# A nanobody against a Rieske domain-containing protein

The site considered here, on a Rieske domain-containing protein from Crocinitomicaceae, posed a problem of mixed chemistry. Glutamates lay among aromatic and aliphatic side chains, so a binder had to cover nonpolar surface without stranding carboxylates away from water. All structures and binding outcomes described here were computed, not measured.

Target sequence: MFSDKTKKYRLADSREAFLHDFPATNELAKNFPFGEVLFVKKEKEIYAFINKCPHQGQKMQGCTIENERVMCPVHNYKFSTETGRGHGLYLDFYPLEENEDGFFLCRTYFSWFGE

Starting nanobody: QVQLVESGGGLVQAGDSLRLSCAASGRTSNIKAVAWFRQAPGKEREFVAAINWITGSTYYADSVRGRFTISKDNAKNTVNLRMNSLKSEDTAIYYCAAYVRYSFVPRKDPDSYKYWGQGTQVTVSS

In silico complex, binder last:
């Protein structure tokens, strides 16, 4: 059976330290080896997803998050914040984790050898 | 679309141990974390412990660290809370709650959790 592998990317020493850098727009883009990720702060929540709409590859800055959906600002495609799915497409979301070592972005992918 | 059912509550003496279980059913693949909260009479619901459904990482309130252990049984889709060295101040209704969104939220805030069980009473007499 395949099992998932999780790679953690350090964002900051803590959630509070990470939030210190957010601009008034409540959006922050950062580059990773797998692509650019958009971080969006809404109320008490922080979302992280690939900064590339699966429709035509547009940047996601200016998106709206309402009713458990992220809406792409260009063509208004909506993707579930629970599953990443919408309109037959998939927007890649990334879980975030805070622990005693810091605040991390988590990326999960399949591995034949990692159970 | 996730159902949570707590069990294992009861009346015990100070110093005793008790094990609570939270059984999850329905769309359990959407769960990202499970937490235990408790509410004593006249108080607000407070965070007790949480487990990350994906990584297995655990988190505890300071008042229970070292006495309580949260764990996950993947085969049964259950989360257990083993409570040792119980004190009268642990008396409360204990609730399990599930977080299902791809976002980071304060784990100690009850508003972060979409699904809740009905609760199980724990009473610790001195």
């Amino acid at each position: 059976m395949f099992s998932d592998k999780t790679k953690k990317y350090r964002l900051a020493d803590s959630r509070e330290a990470f939030l210190h850098d957010f601009p008034a727009t409540n959006e922050l883009a950062k580059n990773f080896p797998f692509g650019e990720v958009l971080f969006v702060k809404k109320e008490k929540e922080i979302y992280a997803f690939i900064n590339k709409c699966p429709h035509q590859g547009q940047k996601m800055q200016g998106c709206t998050i309402e009713n458990e959906r992220v809406m792409c600002p260009v063509h208004n495609y909506k993707f579930s914040t629970e599953t990443g799915r919408g309109h037959g497409l998939y927007l890649d979301f990334y879980p975030l984790e805070e622990n005693e070592d810091g605040f991390f972005l988590c990326r999960t992918y399949f591995s034949w050898f990692g159970e | 679309q996730v159902q949570l059912v707590e069990s294992g509550g009861g009346l015990v003496q100070a110093g005793d141990s008790l094990r609570l279980s939270c059984a999850a059913s329905g769309r359990t693949s959407n769960i990202k974390a499970v937490a235990w909260f408790r509410q004593a009479p006249g108080k607000e619901r407070e965070f007790v412990a949480a487990i990350n459904w994906i990584t297995g990482s655990t988190y505890y309130a300071d008042s229970v660290r070292g006495r309580f252990t949260i764990s996950k049984d993947n085969a049964k889709n259950t989360v257990n809370l083993r409570m040792n060295s119980l004190k009268s101040e642990d008396t409360a209704i204990y609730y399990c709650a599930a977080y299902v969104r791809y976002s980071f939220v304060p784990r100690k805030d009850p508003d972060s959790y979409k699904y809740w069980g009905q609760g199980t009473q724990v009473t610790v007499s001195s």

Numbering is sequential along each chain, with no antibody scheme applied. Each variant was made from the best design so far, called the parent.

## CDR3 and the edge of CDR1

Changing binder Asn30 to Tyr and Phe104 to His was predicted to reduce affinity sharply. Asn30, in CDR1, had only grazed target Glu82 and Thr83. Phe104, in CDR3, had rested against target Arg15, Leu96, Glu97, Glu98 and Phe103, with a backbone hydrogen bond to Ile46. The variant could not be placed reliably. Losing the phenyl ring was a plausible cause, but the two changes were not separated.

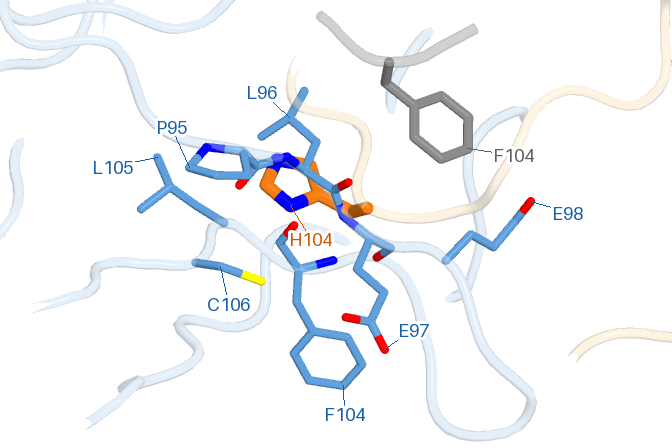
Phe104 to His, laid onto the parent's pose, with the old side chain gray, the new one orange and target residues, including Leu96, Glu97 and Glu98, blue. In every panel, a dashed line is a polar contact in that particular model; the text follows the consensus of the predictions, so the two can differ.

For binder Tyr102 to Asp, the model returned greatly impaired binding. The tyrosine had lain against target Thr81, Glu82, Thr83 and Phe93, its backbone hydrogen-bonded to that of Thr81. Aspartate gave no dependable complex, probably because it removed the ring and brought a negative charge near Glu82.

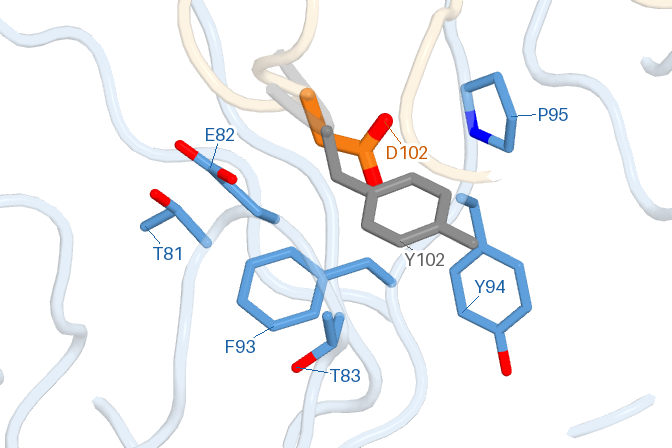
Tyr102 to Asp, laid onto the parent's pose, beside target Thr81, Glu82 and Phe93.

In this model, Tyr102 to Ser appeared to leave the nanobody far worse at binding. Its position on the target was again uncertain. Since serine is neutral, lost packing offered an explanation common to both replacements.

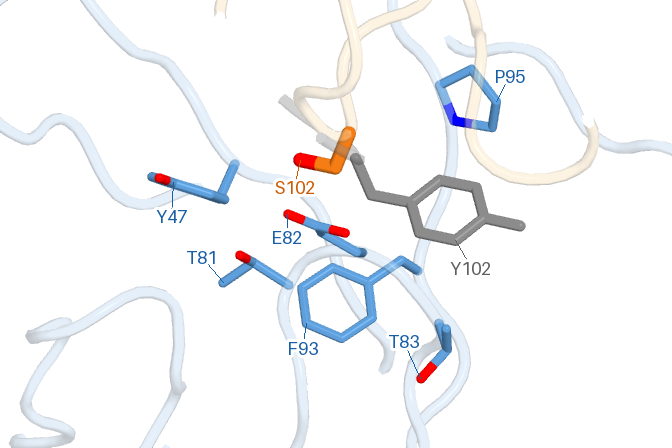
Tyr102 to Ser, overlaid on the parent's pose, near target Tyr47, Thr83 and Phe93.

Binder Phe104 to Arg was predicted to be strongly affinity-reducing. Arginine might have paired with target Glu97 or Glu98, but no convincing arrangement emerged. The patch around target Leu96 seemed to need a nonpolar ring more than a countercharge.

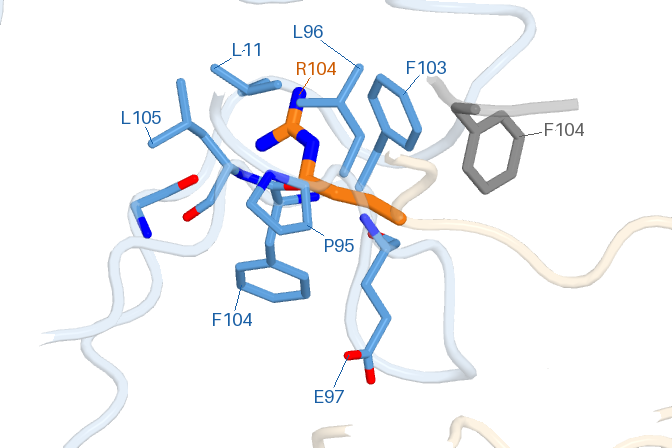
Phe104 to Arg, overlaid on the parent's pose, near target Leu96, Glu97 and Phe103.

Modelling binder Asn30 to Leu gave severely impaired binding. No trustworthy pose remained, which the asparagine's glancing contact with target Glu82 and Thr83 did not readily explain. A larger, greasier side chain may have suited this polar edge poorly.

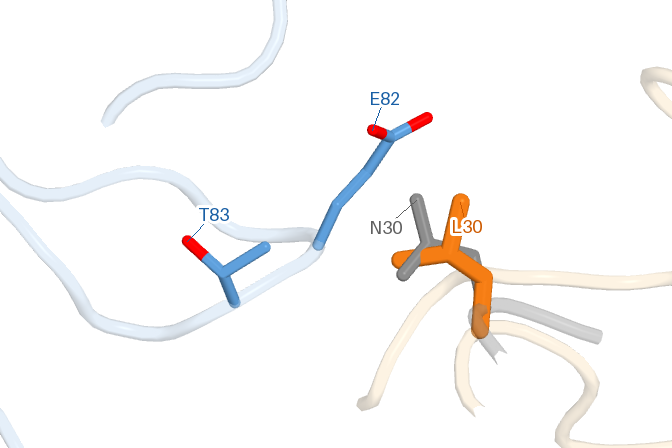
Asn30 to Leu beside target Glu82 and Thr83.

With Lys114 changed to His, the modelled nanobody bound far less well. The lysine had formed salt bridges with target Glu68 and Glu82, whereas the variant had no well-defined placement. Histidine is shorter and mostly uncharged at neutral pH, so it presumably could not hold those carboxylates.

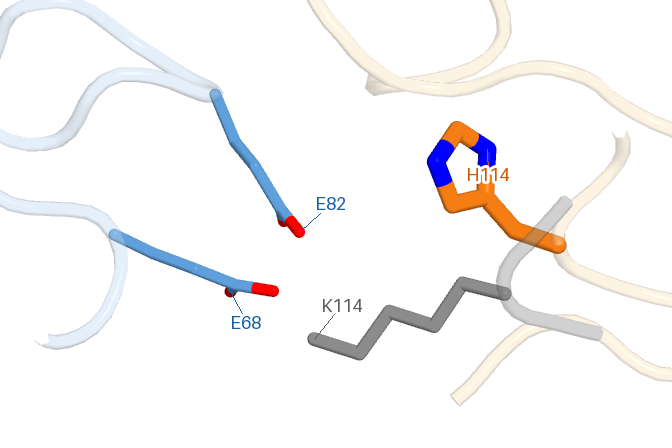
Lys114 to His beside target Glu68 and Glu82.

Binder Ser103 to Leu brought a large fall in predicted affinity. The serine had hydrogen-bonded to target Glu45 and nestled against it and Tyr47. Leucine yielded no credible complex, suggesting either that the hydroxyl mattered or that space was short.

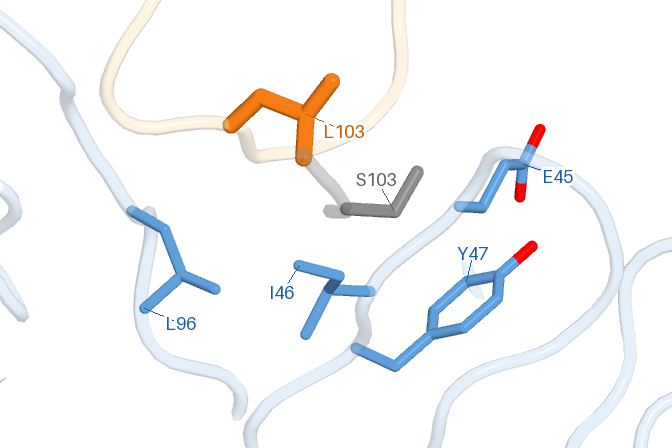
Ser103 to Leu, laid onto the parent's pose, among target Glu45, Ile46, Tyr47 and Leu96.

For binder Ser103 to Gly, the model returned improved binding, and this variant became the parent. Glycine gave up the serine's contacts and formed a backbone-to-backbone hydrogen bond with target Leu96. Binder Asn52 gained a hydrogen bond to target Glu97, as did binder Tyr99 to target Glu45. Binder Arg107 moved its hydrogen bond from the backbone of target Glu98 to that of Lys44, while binder Phe104 lost its backbone bond to target Ile46. The hydroxyl was evidently dispensable. Glycine probably let the loop resettle in a space too tight for leucine.

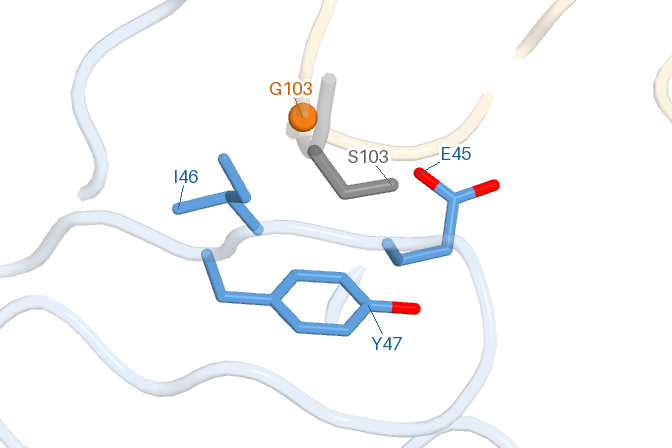
Ser103 to Gly beside target Glu45, Ile46 and Tyr47.

## CDR2 and the length of CDR3

In this model, Thr55 to Ser with Gly103 to Val left the nanobody much worse at binding. Thr55, in CDR2, had hydrogen-bonded to target Glu97 and touched Cys106, while Gly103 had bonded to the backbone of target Leu96. The variant found no reliable pose. Crowding by the branched valine would fit the leucine result, although the change at 55 could also have contributed.

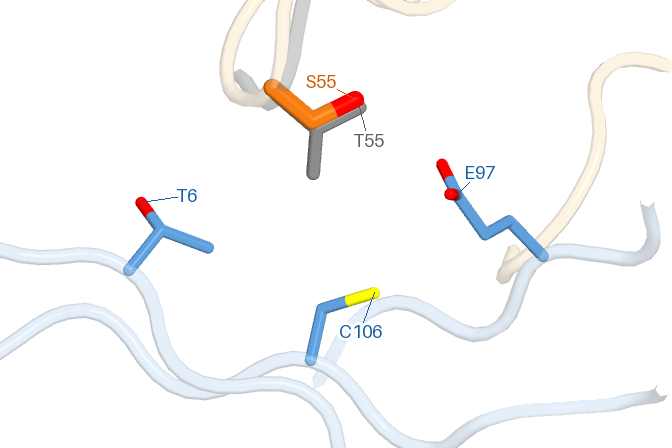
Thr55 to Ser, laid onto the parent's pose, near target Thr6, Glu97 and Cys106.

Binder Tyr102 to Ile with Arg107 to Tyr was predicted to reduce affinity. Isoleucine kept the backbone bond to target Thr81 and the packing against Glu82, Thr83, Phe93 and Pro95, and also reached Tyr94. Tyr107 made no lasting contact, so the arginine's bond to target Lys44 disappeared, along with its like-charge approach to target Arg15.

Elsewhere, binder Phe104 regained its bond to target Ile46 and binder Lys114 leaned on target Glu68, but binder Lys32 and Asn52 lost their hydrogen bonds to target Glu82 and Glu97, respectively. A hydrophobic residue at 102 seemed able to preserve the pose, and neither change could be blamed alone for the decline.

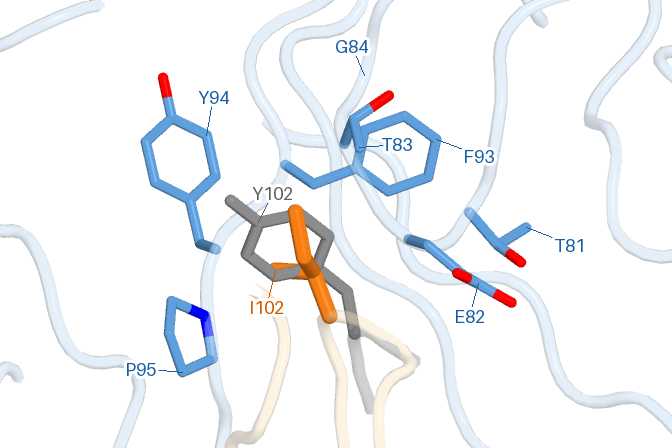
Tyr102 to Ile among target Thr81, Glu82, Phe93, Tyr94 and Pro95.

Modelling binder Tyr99 to His gave greatly improved binding, and the change was carried forward. The tyrosine had hydrogen-bonded to target Glu45, whereas histidine had no persistent partner on the target. Binder Asn30 gained a hydrogen bond to target Glu82, binder Phe104 recovered its backbone bond to target Ile46, and binder Val105 settled against target Glu45. Binder Arg107 released the backbone of target Lys44. The benefit therefore looked indirect, with the smaller ring perhaps allowing the loops to seat better.

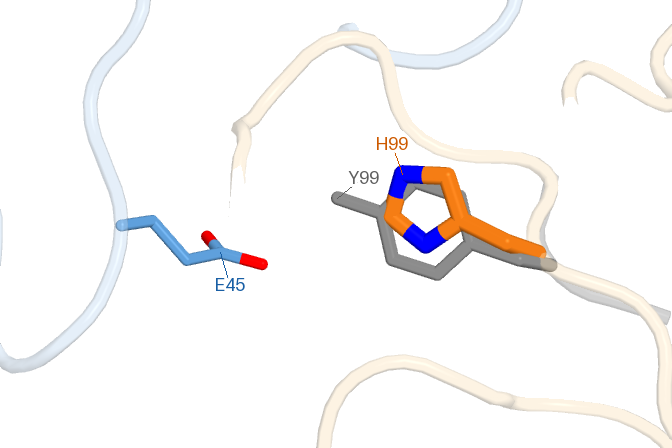
Tyr99 to His, shown with target Glu45.

In this model, Tyr59 to Lys left the nanobody about as good at binding as before, and the parent was retained. A hydrogen bond from this CDR2 tyrosine to target Glu97 gave way to a faint contact with Glu98. That bond apparently mattered little, or attraction between lysine and the acidic surface offset its loss.

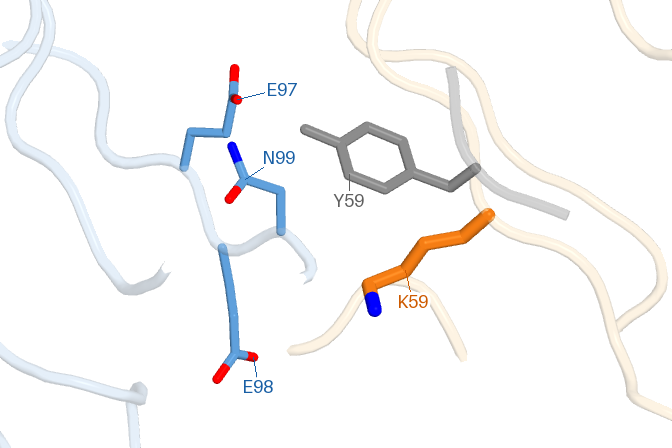
Tyr59 to Lys near target Glu97, Glu98 and Asn99.

Binder Tyr102 to Arg cut predicted affinity steeply. The ring had covered target Glu82, Thr83, Phe93 and Pro95, and arginine produced no dependable pose. As with aspartate and serine, a strongly polar side chain seemed unable to replace that packing, even with a charge complementary to Glu82.

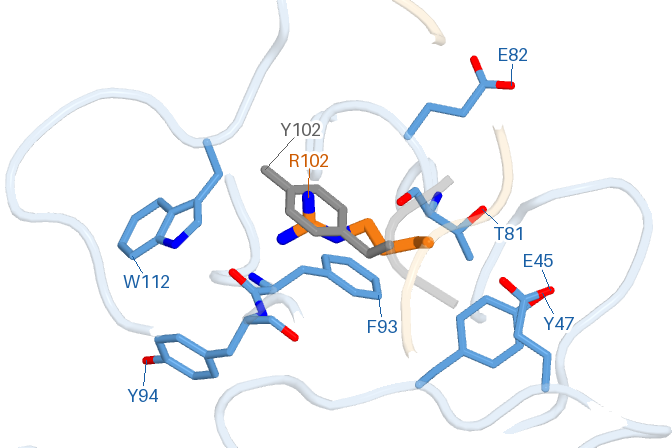
Tyr102 to Arg near target Glu45, Tyr47, Glu82 and Phe93.

For binder Asn52 to Thr with Pro110 to Glu, the model returned improved binding, and both changes entered the parent. Threonine kept the hydrogen bond to target Glu97 and added packing against it, plausibly through its methyl group. Neither proline nor glutamate at 110 engaged the target consistently, and binder Arg101 lost its packing against target Glu45. The closer fit at 52 was the visible gain, but an effect of Glu110 on the shape of CDR3 could not be excluded.

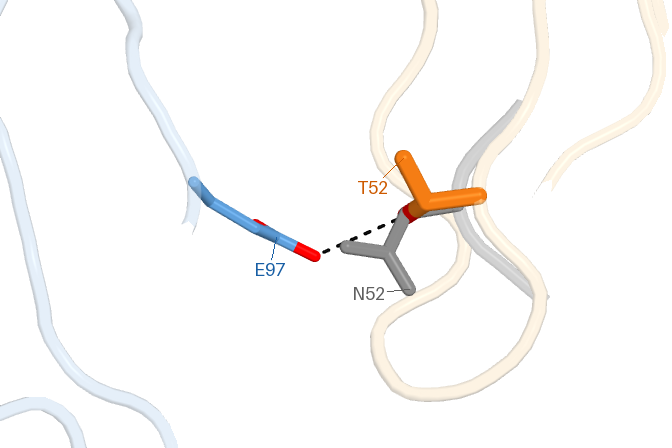
Asn52 to Thr beside target Glu97.

With Tyr59 changed to Arg, the modelled nanobody was far worse at binding. In this parent the tyrosine had hydrogen-bonded to the backbone of target Glu98, and the variant could not be positioned with confidence. Lysine had been tolerated in the previous parent, so positive charge alone was an unlikely cause. The contacts did not explain the difference.

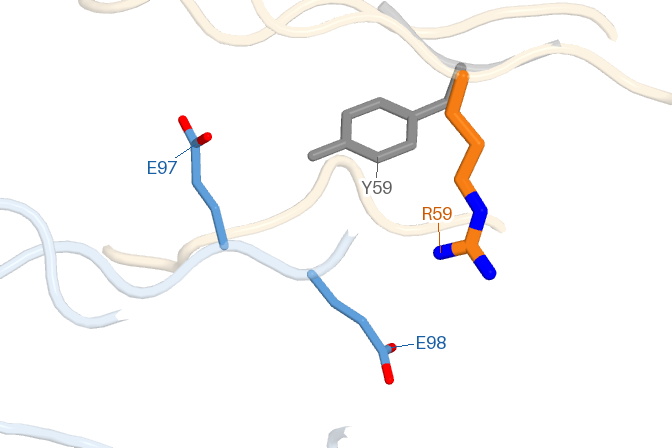
Tyr59 to Arg, overlaid on the parent's pose, beside target Glu97 and Glu98.

## The interface as a whole

The best design combined Ser103 to Gly, Tyr99 to His, Asn52 to Thr and Pro110 to Glu. It was predicted to bind far better than the starting nanobody, through a confidently modelled interface.

Final sequence: QVQLVESGGGLVQAGDSLRLSCAASGRTSNIKAVAWFRQAPGKEREFVAAITWITGSTYYADSVRGRFTISKDNAKNTVNLRMNSLKSEDTAIYYCAAHVRYGFVPRKDEDSYKYWGQGTQVTVSS

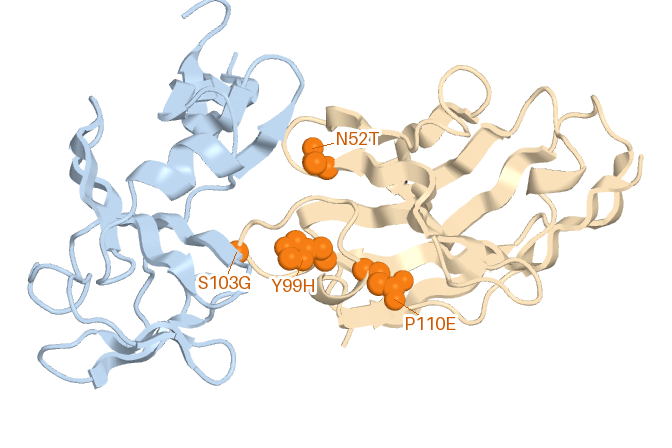
The final complex, with the target pale blue, the binder pale orange and the side chains that differ from the start as orange spheres.

The predictions favored a CDR3 with aromatic residues on either side of a glycine. Binder Tyr102 covered target Phe93 and Pro95, binder Phe104 lay against target Leu96 and Phe103, and both made backbone hydrogen bonds.

Around that core, they favored polar partners for the target's charges. Binder Lys114 paired with target Glu68 and Glu82, binder Arg101 with target Glu45, and binder Asp109 and Asp111 with target Lys44. Binder Thr52, Thr55 and Ser57 hydrogen-bonded to target Glu97, and binder Asn30 and Lys32 to target Glu82. Histidine was preferred to tyrosine at binder position 99, despite lacking a steady contact.

In the binder, the predictions argued against charged or small polar residues at 102, bulk at 103, arginine at 104 or 59, leucine at 30 and histidine at 114. Acidic as the site was, none of the added positive charges improved predicted binding.